# Substitutions in a minibinder against an Spx/MgsR family protein

The starting design was an 84-residue minibinder that rested its third helix and the preceding loop against a bacterial RNA polymerase-binding regulatory protein of the Spx/MgsR family. All structures and binding outcomes here were computed, not measured.

Target: MIKIYTVASCSSCKKAKEWLEKQNLAYQEINLVTSRICKEDILEILALTEEGTGDIISRRSQAYQRLNIDFETIKLNDLIQIIEENPTLLRRPLIVDHKRLQVGYNDDEIRKFLPRKKREIQIKVATEASYNLDIEEQFHEG

Starting design: MEEILRAFRNPDASNAERRRALEIVRREFDPEEMPVSAYQFLLWAERALDDPDSPESFEELAQLHKRKREDFMDVLDELFEEEQ

The two are predicted to dock like this:
């Protein structure tokens, strides 16, 4: 199941939802302000980052500037509490399934959420369209 | 234990030794008490070791995250100092 973490009045969030709907991909929307983001959600997102907190923390947010914290040196439990108390620290949208994370909206990168069949069709004459890894991304792995 | 430190300092350590070391760290240490950077290395190391057929060596991937590795090793060093 794809999760998308959003806020109100977020144009990139709207673009991401419209793309998912156009592709007939089911998703769960989680509003960061009205639906309290929990520790388990924060840990899941962190686990999928490539560079850590720098991938998901918005340096433009008022909370980031006011807190003036080094997010890499604080304890993990303090990071969790800070995000729970200041959800606007997170970059938006965050799009997650059990394997992948997308931060923000990007027309090309979001295609990684397509089912294997659709991704193969959109790959031009690529030799890797039926690779075994793509087969394992089918939805009957249990 | 020095065995755990060697699993991450010795470039010739086996992936099985590294997996065992990570299991011990998870059991003995509360990850919520780690600095975020050290916890991120723990996560990265677990992901890298889950794929036994990966063409990249653990050492090649660890070079990409040297600073986080150092922070993780500092956590381990403190743990073993407390046990002495």
């Amino acid at each position: 199941m794809i999760k998308i973490y959003t806020v109100a009045s977020c144009s990139s969030c709207k673009k991401a939802k419209e793309w998912l709907e156009k592709q007939n991909l089911a998703y769960q929307e989680i509003n960061l302000v009205t639906s309290r983001i929990c520790k388990e959600d924060i840990l899941e997102i962190l686990a999928l980052t490539e560079e850590g907190t720098g991938d998901i923390i918005s340096r433009r947010s008022q909370a980031y500037q006011r807190l003036n914290i080094d997010f890499e040196t604080i304890k993990l439990n303090d990071l969790i509490q800070i995000i729970e108390e200041n959800p606007t620290l997170l970059r938006r949208p965050l799009i997650v399934d059990h394997k992948r994370l997308q931060v923000g909206y990007n027309d090309d990168e979001i295609r990684k959420f397509l089912p294997r069949k659709k991704r193969e069709i959109q790959i031009k004459v690529a030799t890797e369209a039926s690779y075994n890894l793509d087969i394992e991304e089918q939805f009957h792995e249990g | 234990m020095e065995e755990i430190l060697r699993a991450f300092r010795n470039p010739d350590a086996s992936n099985a030794e590294r997996r065992r070391a990570l299991e011990i760290v998870r059991r003995e240490f509360d990850p919520e008490e780690m600095p975020v950077s050290a916890y991120q290395f723990l996560l990265w190391a677990e992901r890298a070791l889950d794929d036994p057929d990966s063409p990249e060596s653990f050492e090649e991937l660890a070079q990409l995250h040297k600073r986080k590795r150092e922070d993780f090793m500092d956590v381990l060093d403190e743990l073993f100092e407390e046990e002495q």

The binder's Glu32 to Ser37 stretch made backbone hydrogen bonds along the target's Glu72 to Asn77. Its Val36, Tyr39 and Leu43 met hydrophobic side chains, while its Glu32, Glu33 and Lys68 formed salt bridges with target Lys39, Lys75 and Glu72, respectively.

## Aspartate in place of Met34, serine in place of Val36

When these substitutions were made, predicted binding went down sharply. Both original residues had hydrogen-bonded to the target's backbone, and Val36 had nestled against target Glu72, Ile74 and Leu79. The variant could not be placed reliably, perhaps because polar groups suited this greasy patch poorly.

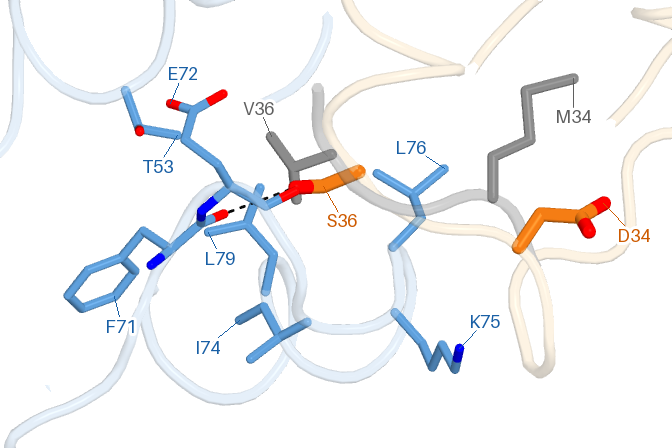
Serine in place of Val36 and aspartate in place of Met34 near target Ile74 and Leu76, with old side chains gray, new ones orange and target residues blue. Each close-up shows one of several predicted models, with close polar atoms joined by dashes; the discussion ignores those that don't recur across predictions.

## Lysine in place of Pro35, tryptophan in place of Val36, aspartate in place of Tyr39

Modelled binding, given these changes, dropped steeply, and again no trustworthy pose emerged. Pro35 had only grazed the target, whereas Tyr39 had rested on target Leu43 and Leu76. Crowding at the valine's site or a charge beside those leucines could have been responsible.

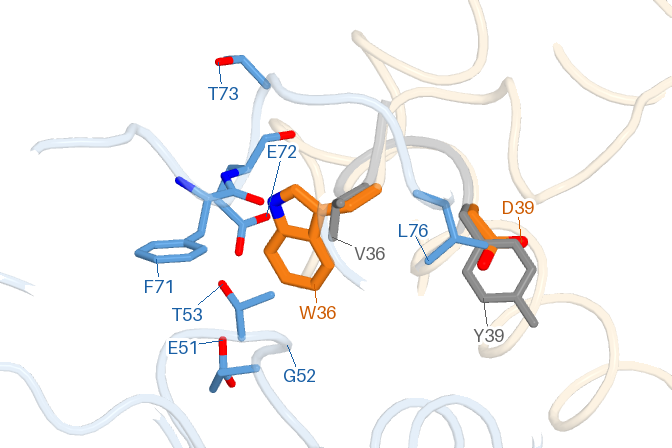
Tryptophan in place of Val36 and aspartate in place of Tyr39, overlaid on the earlier pose near target Glu72 and Leu76.

## Tryptophan in place of Tyr39

For this binder, tryptophan helped predicted binding, and the variant became the working design. The larger ring kept target Leu43 and Leu76 and also reached Leu46 and Ala47, plausibly covering the hydrophobic patch better. Binder Val36 gained target Leu76 and binder Trp44 bonded to target Ala47's backbone, although binder Gln40 left target Gly52.

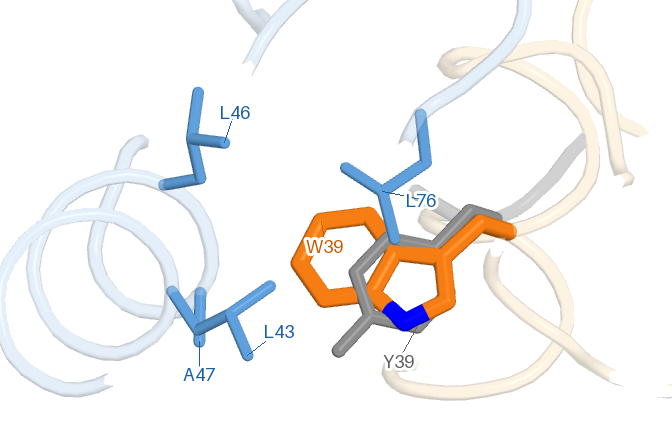
Tryptophan in place of Tyr39, with target Leu43, Leu46, Ala47 and Leu76.

## Valine in place of Lys68

Versus the working design, the valine variant was predicted to bind far worse. Lysine had formed a salt bridge with target Glu72, while the short, uncharged valine found no lasting partner. Binder Val36 also lost its backbone bond to Glu72, suggesting that the bridge steadied neighboring contacts.

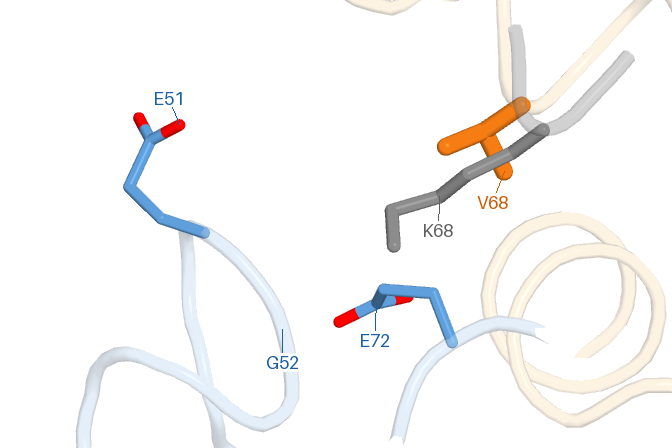
Valine in place of Lys68, with target Glu51, Gly52 and Glu72.

## Arginine in place of Glu32, tyrosine in place of Trp39, phenylalanine in place of Arg69

With these substitutions, computed binding went down. Arginine turned a salt bridge with target Lys39 into a meeting of like charges, and tyrosine gave up target Leu46 and Ala47. Either could have hurt. Binder position 69 had no stable contact before or after.

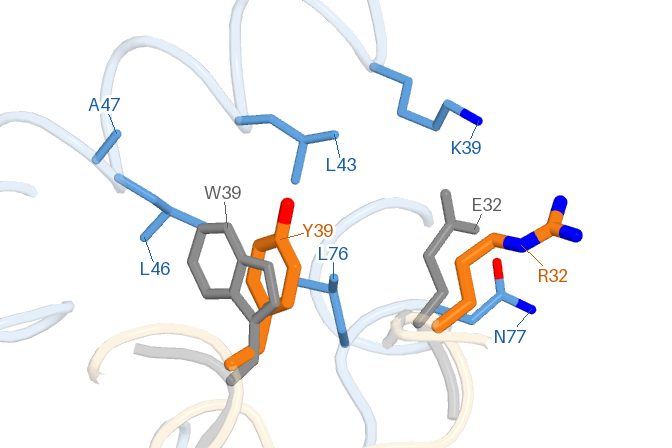
Arginine in place of Glu32 and tyrosine in place of Trp39, with target Lys39, Leu46 and Ala47.

## Serine in place of Trp44

Given serine here, predicted binding dropped. Tryptophan had hydrogen-bonded to the backbone of target Ala47 and lain against Glu50 and Glu51. Serine, probably too short to reach, kept none of this.

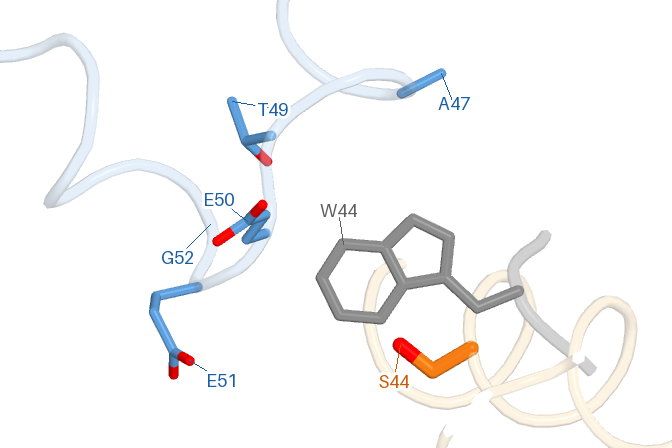
Serine in place of Trp44, with target Ala47, Glu50 and Glu51.

## Serine in place of His65

This substitution greatly hindered modelled binding. Histidine had merely brushed target Glu50 and Glu51, so losing that touch hardly explained the size of the effect. Binder Pro35 and Val36 also lost contacts with target Thr73 and Glu72, hinting at a wider shift.

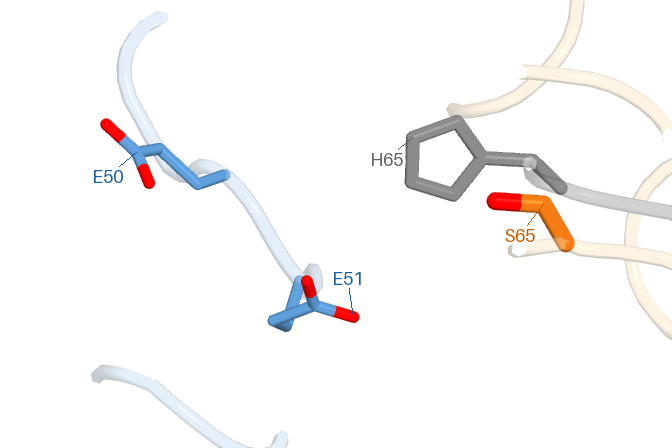
Serine in place of His65, with target Glu50 and Glu51.

## Phenylalanine in place of both Leu43 and Arg47

Against the working design, this variant was expected to bind worse. Binder Phe43 met target Ala47 just as leucine had, while Phe47 lost arginine's light touch there. The rings added no contacts, and binder Ser37 stopped leaning on target Glu72.

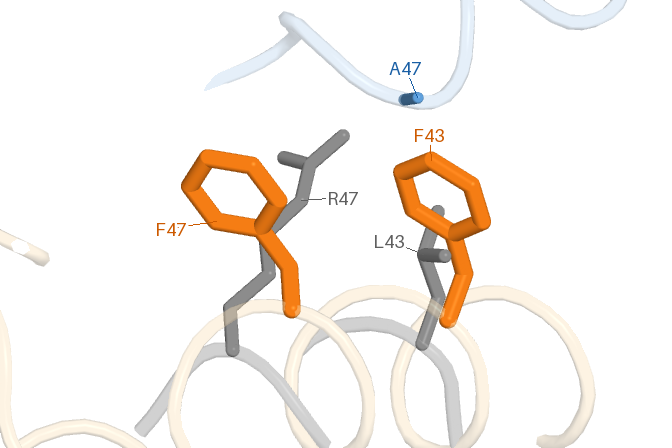
Phenylalanine in place of binder Leu43 and Arg47, with target Ala47.

## Isoleucine in place of Met34

When isoleucine went in, predicted binding went down. The backbone bond to target Leu76 survived, and the contacts offered no explanation.

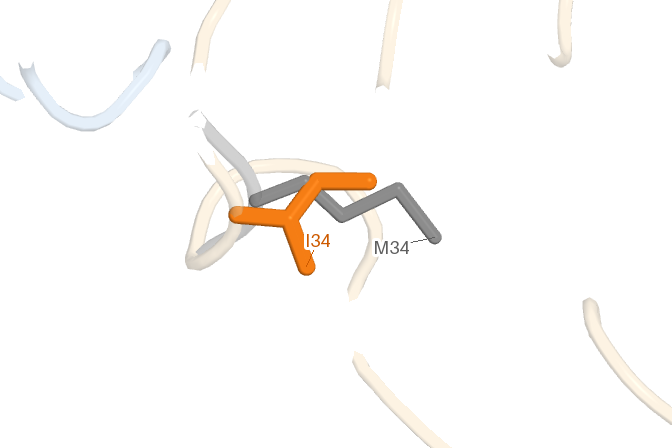
Isoleucine in place of Met34, with no target residue near enough to draw.

## Asparagine in place of Trp39

Computed binding, given asparagine, stayed about level, and the working design kept tryptophan. Asparagine retained only target Leu76, but binder Gln40 and Leu43 picked up target Leu46. Those neighbors may have compensated, so bulk at this position was apparently not essential.

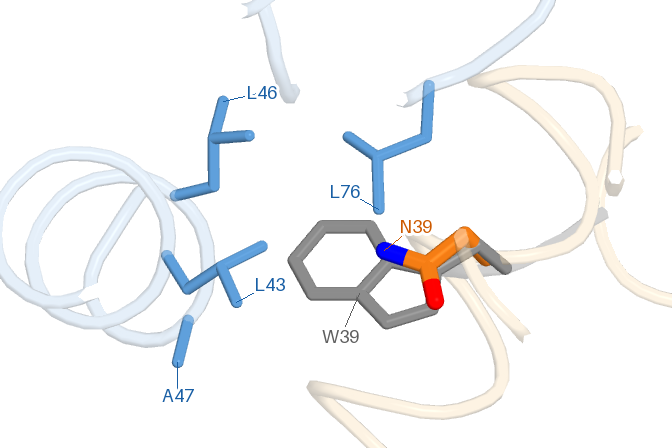
Asparagine in place of Trp39, with target Leu43, Leu46, Ala47 and Leu76.

## Lysine in place of Leu79, isoleucine in place of Phe80

This pair helped predicted binding and was carried forward. Both positions lay in the binder's fifth helix, without persistent target contact before or after. Binder His65 newly settled against target Glu51, so the benefit was presumably indirect.

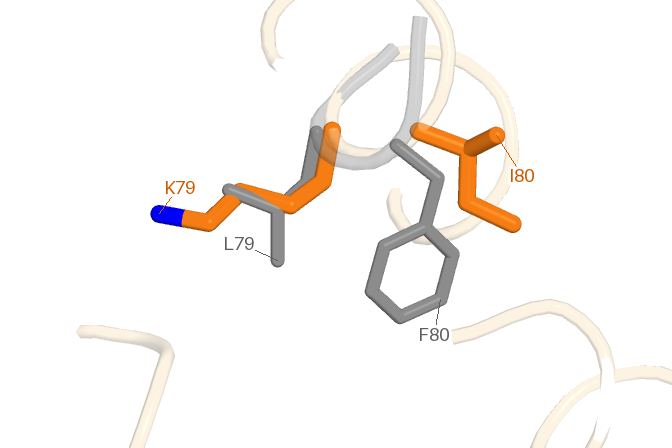
Lysine in place of binder Leu79 and isoleucine in place of Phe80, with no target residue near enough to draw.

## Threonine in place of Glu32, lysine in place of Ser37, methionine in place of Trp39

Versus the new working design, this variant was predicted to bind worse. Threonine lost the bridge to target Lys39, lysine lost serine's side-chain bond to target Glu72's backbone, and methionine held only target Leu76. Binder Lys68's salt bridge also disappeared, leaving several possible causes.

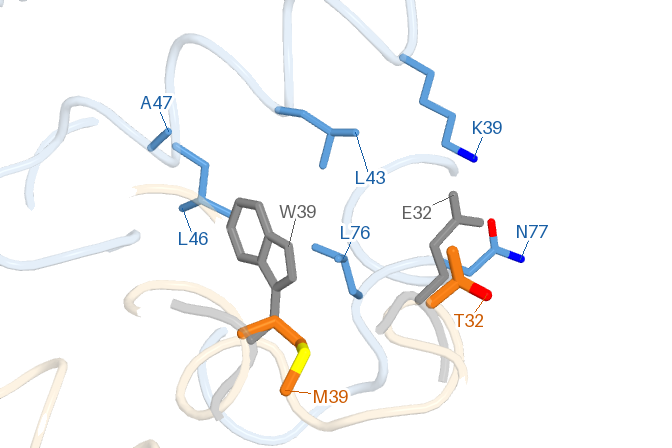
Threonine in place of Glu32 and methionine in place of Trp39, with target Lys39, Leu46 and Leu76.

## Isoleucine in place of Val36, phenylalanine in place of Trp44

With these substitutions, modelled binding went down a long way. Isoleucine still met the hydrophobic patch, but it and binder Ser37 lost their hydrogen bonds to target Glu72. Phenylalanine, lacking tryptophan's ring NH, could not bond to target Ala47. Staying hydrophobic was apparently not enough.

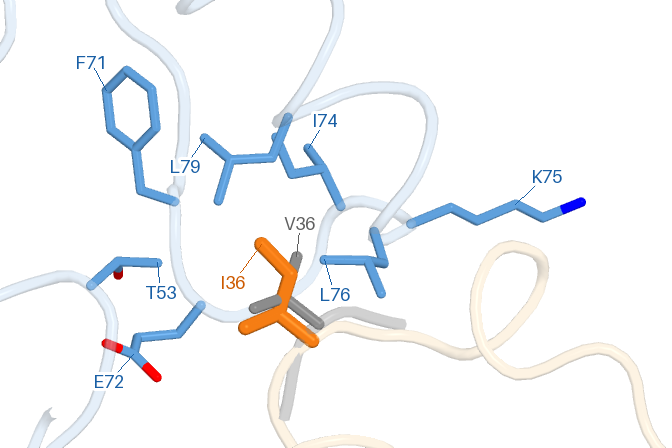
Isoleucine in place of Val36, with target Thr53, Glu72, Ile74 and Leu76.

## Isoleucine in place of Ala7, leucine in place of both Pro31 and Gln40

Predicted binding rose with these changes, and all three joined the working design. Gln40 had hydrogen-bonded to target Thr49 and the backbone of Leu46, whereas leucine lay against Leu46, plausibly extending the hydrophobic interface. Binder position 7 stayed clear and position 31 still skimmed target Leu76, but no substitution was tested alone.

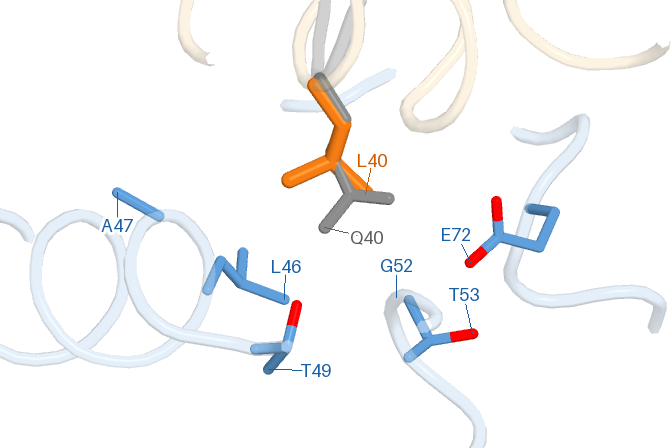
Leucine in place of Gln40, with target Leu46 and Thr49.

## Glutamine in place of His65, tyrosine in place of Lys68

For this binder, the pair hindered computed binding. Glutamine lost histidine's contact with target Glu51, and tyrosine replaced the salt bridge to target Glu72 with a hydrogen bond and packing. A new bridge from binder Arg67 to target Asp70 apparently did not make up the difference.

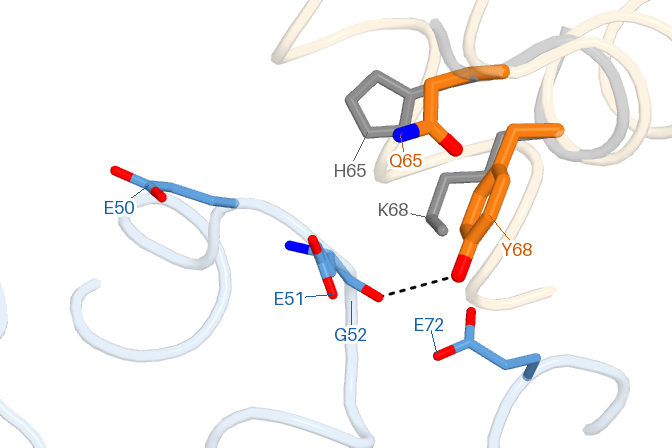
Glutamine in place of His65 and tyrosine in place of Lys68, with target Glu51 and Glu72.

## Phenylalanine in place of Leu31, serine in place of Glu33, asparagine in place of Asp53

Compared with the working design, this variant was expected to bind worse. Serine gave up glutamate's salt bridge to target Lys75 and hydrogen bond to Asn77. That seemed the likeliest cause, since the other two loop positions had little or no target contact either way.

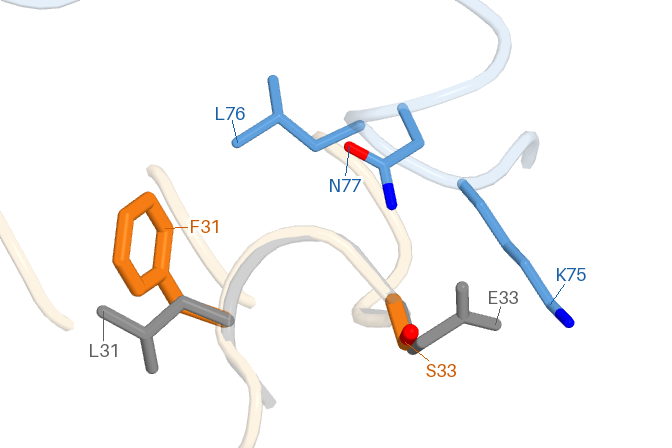
Serine in place of Glu33 and phenylalanine in place of Leu31, with target Lys75, Leu76 and Asn77.

## Tyrosine in place of Glu33

When tyrosine went in, predicted binding stayed roughly put, and glutamate was retained. The same polar bonds were lost, but the ring lay against target Lys75 and Asn77, suggesting that packing could stand in for charge here.

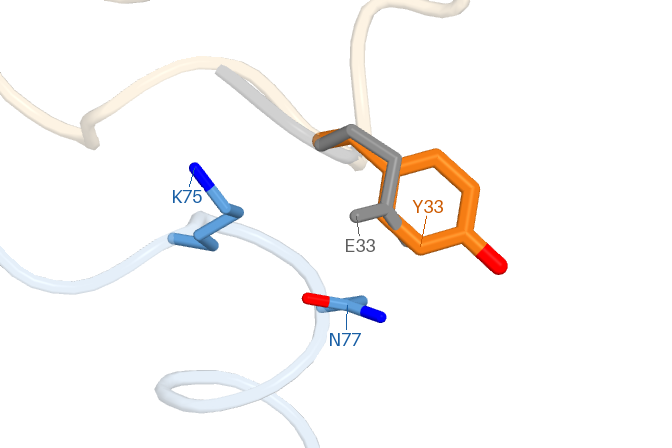
Tyrosine in place of Glu33, with target Lys75 and Asn77.

## The final design and what the target favored

The best design carried isoleucine in place of Ala7 and Phe80, leucine in place of Pro31 and Gln40, tryptophan in place of Tyr39, and lysine in place of Leu79. It was predicted to bind far better than the start, with a confidently modelled interface.

Final design: MEEILRIFRNPDASNAERRRALEIVRREFDLEEMPVSAWLFLLWAERALDDPDSPESFEELAQLHKRKREDFMDVLDEKIEEEQ

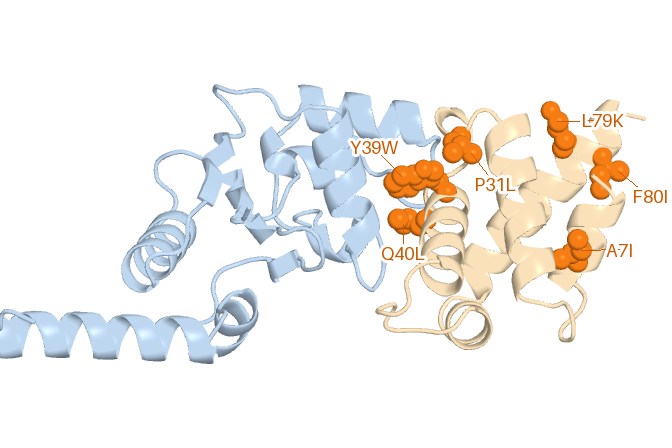
The final complex, with the target pale blue, the binder pale orange and side chains that differ from the start as orange spheres.

The predictions favored a binder whose residues 32 to 37 hydrogen-bonded along the target's backbone, with methionine at 34, a compact valine at 36 and serine at 37. Over the target's Leu43, Leu46, Ala47 and Leu76, they favored hydrophobic cover from binder Trp39, Leu40 and Leu43, although asparagine was tolerated at 39.

Around that core, the preferred binder had an acid at 32, glutamate or tyrosine at 33, a hydrogen-bonding tryptophan at 44, histidine at 65 and a positively charged lysine at 68. Variants fared worse in prediction when they shrank positions 44, 65 or 68, set a positive charge beside target Lys39, or lost the backbone bonds to target Glu72.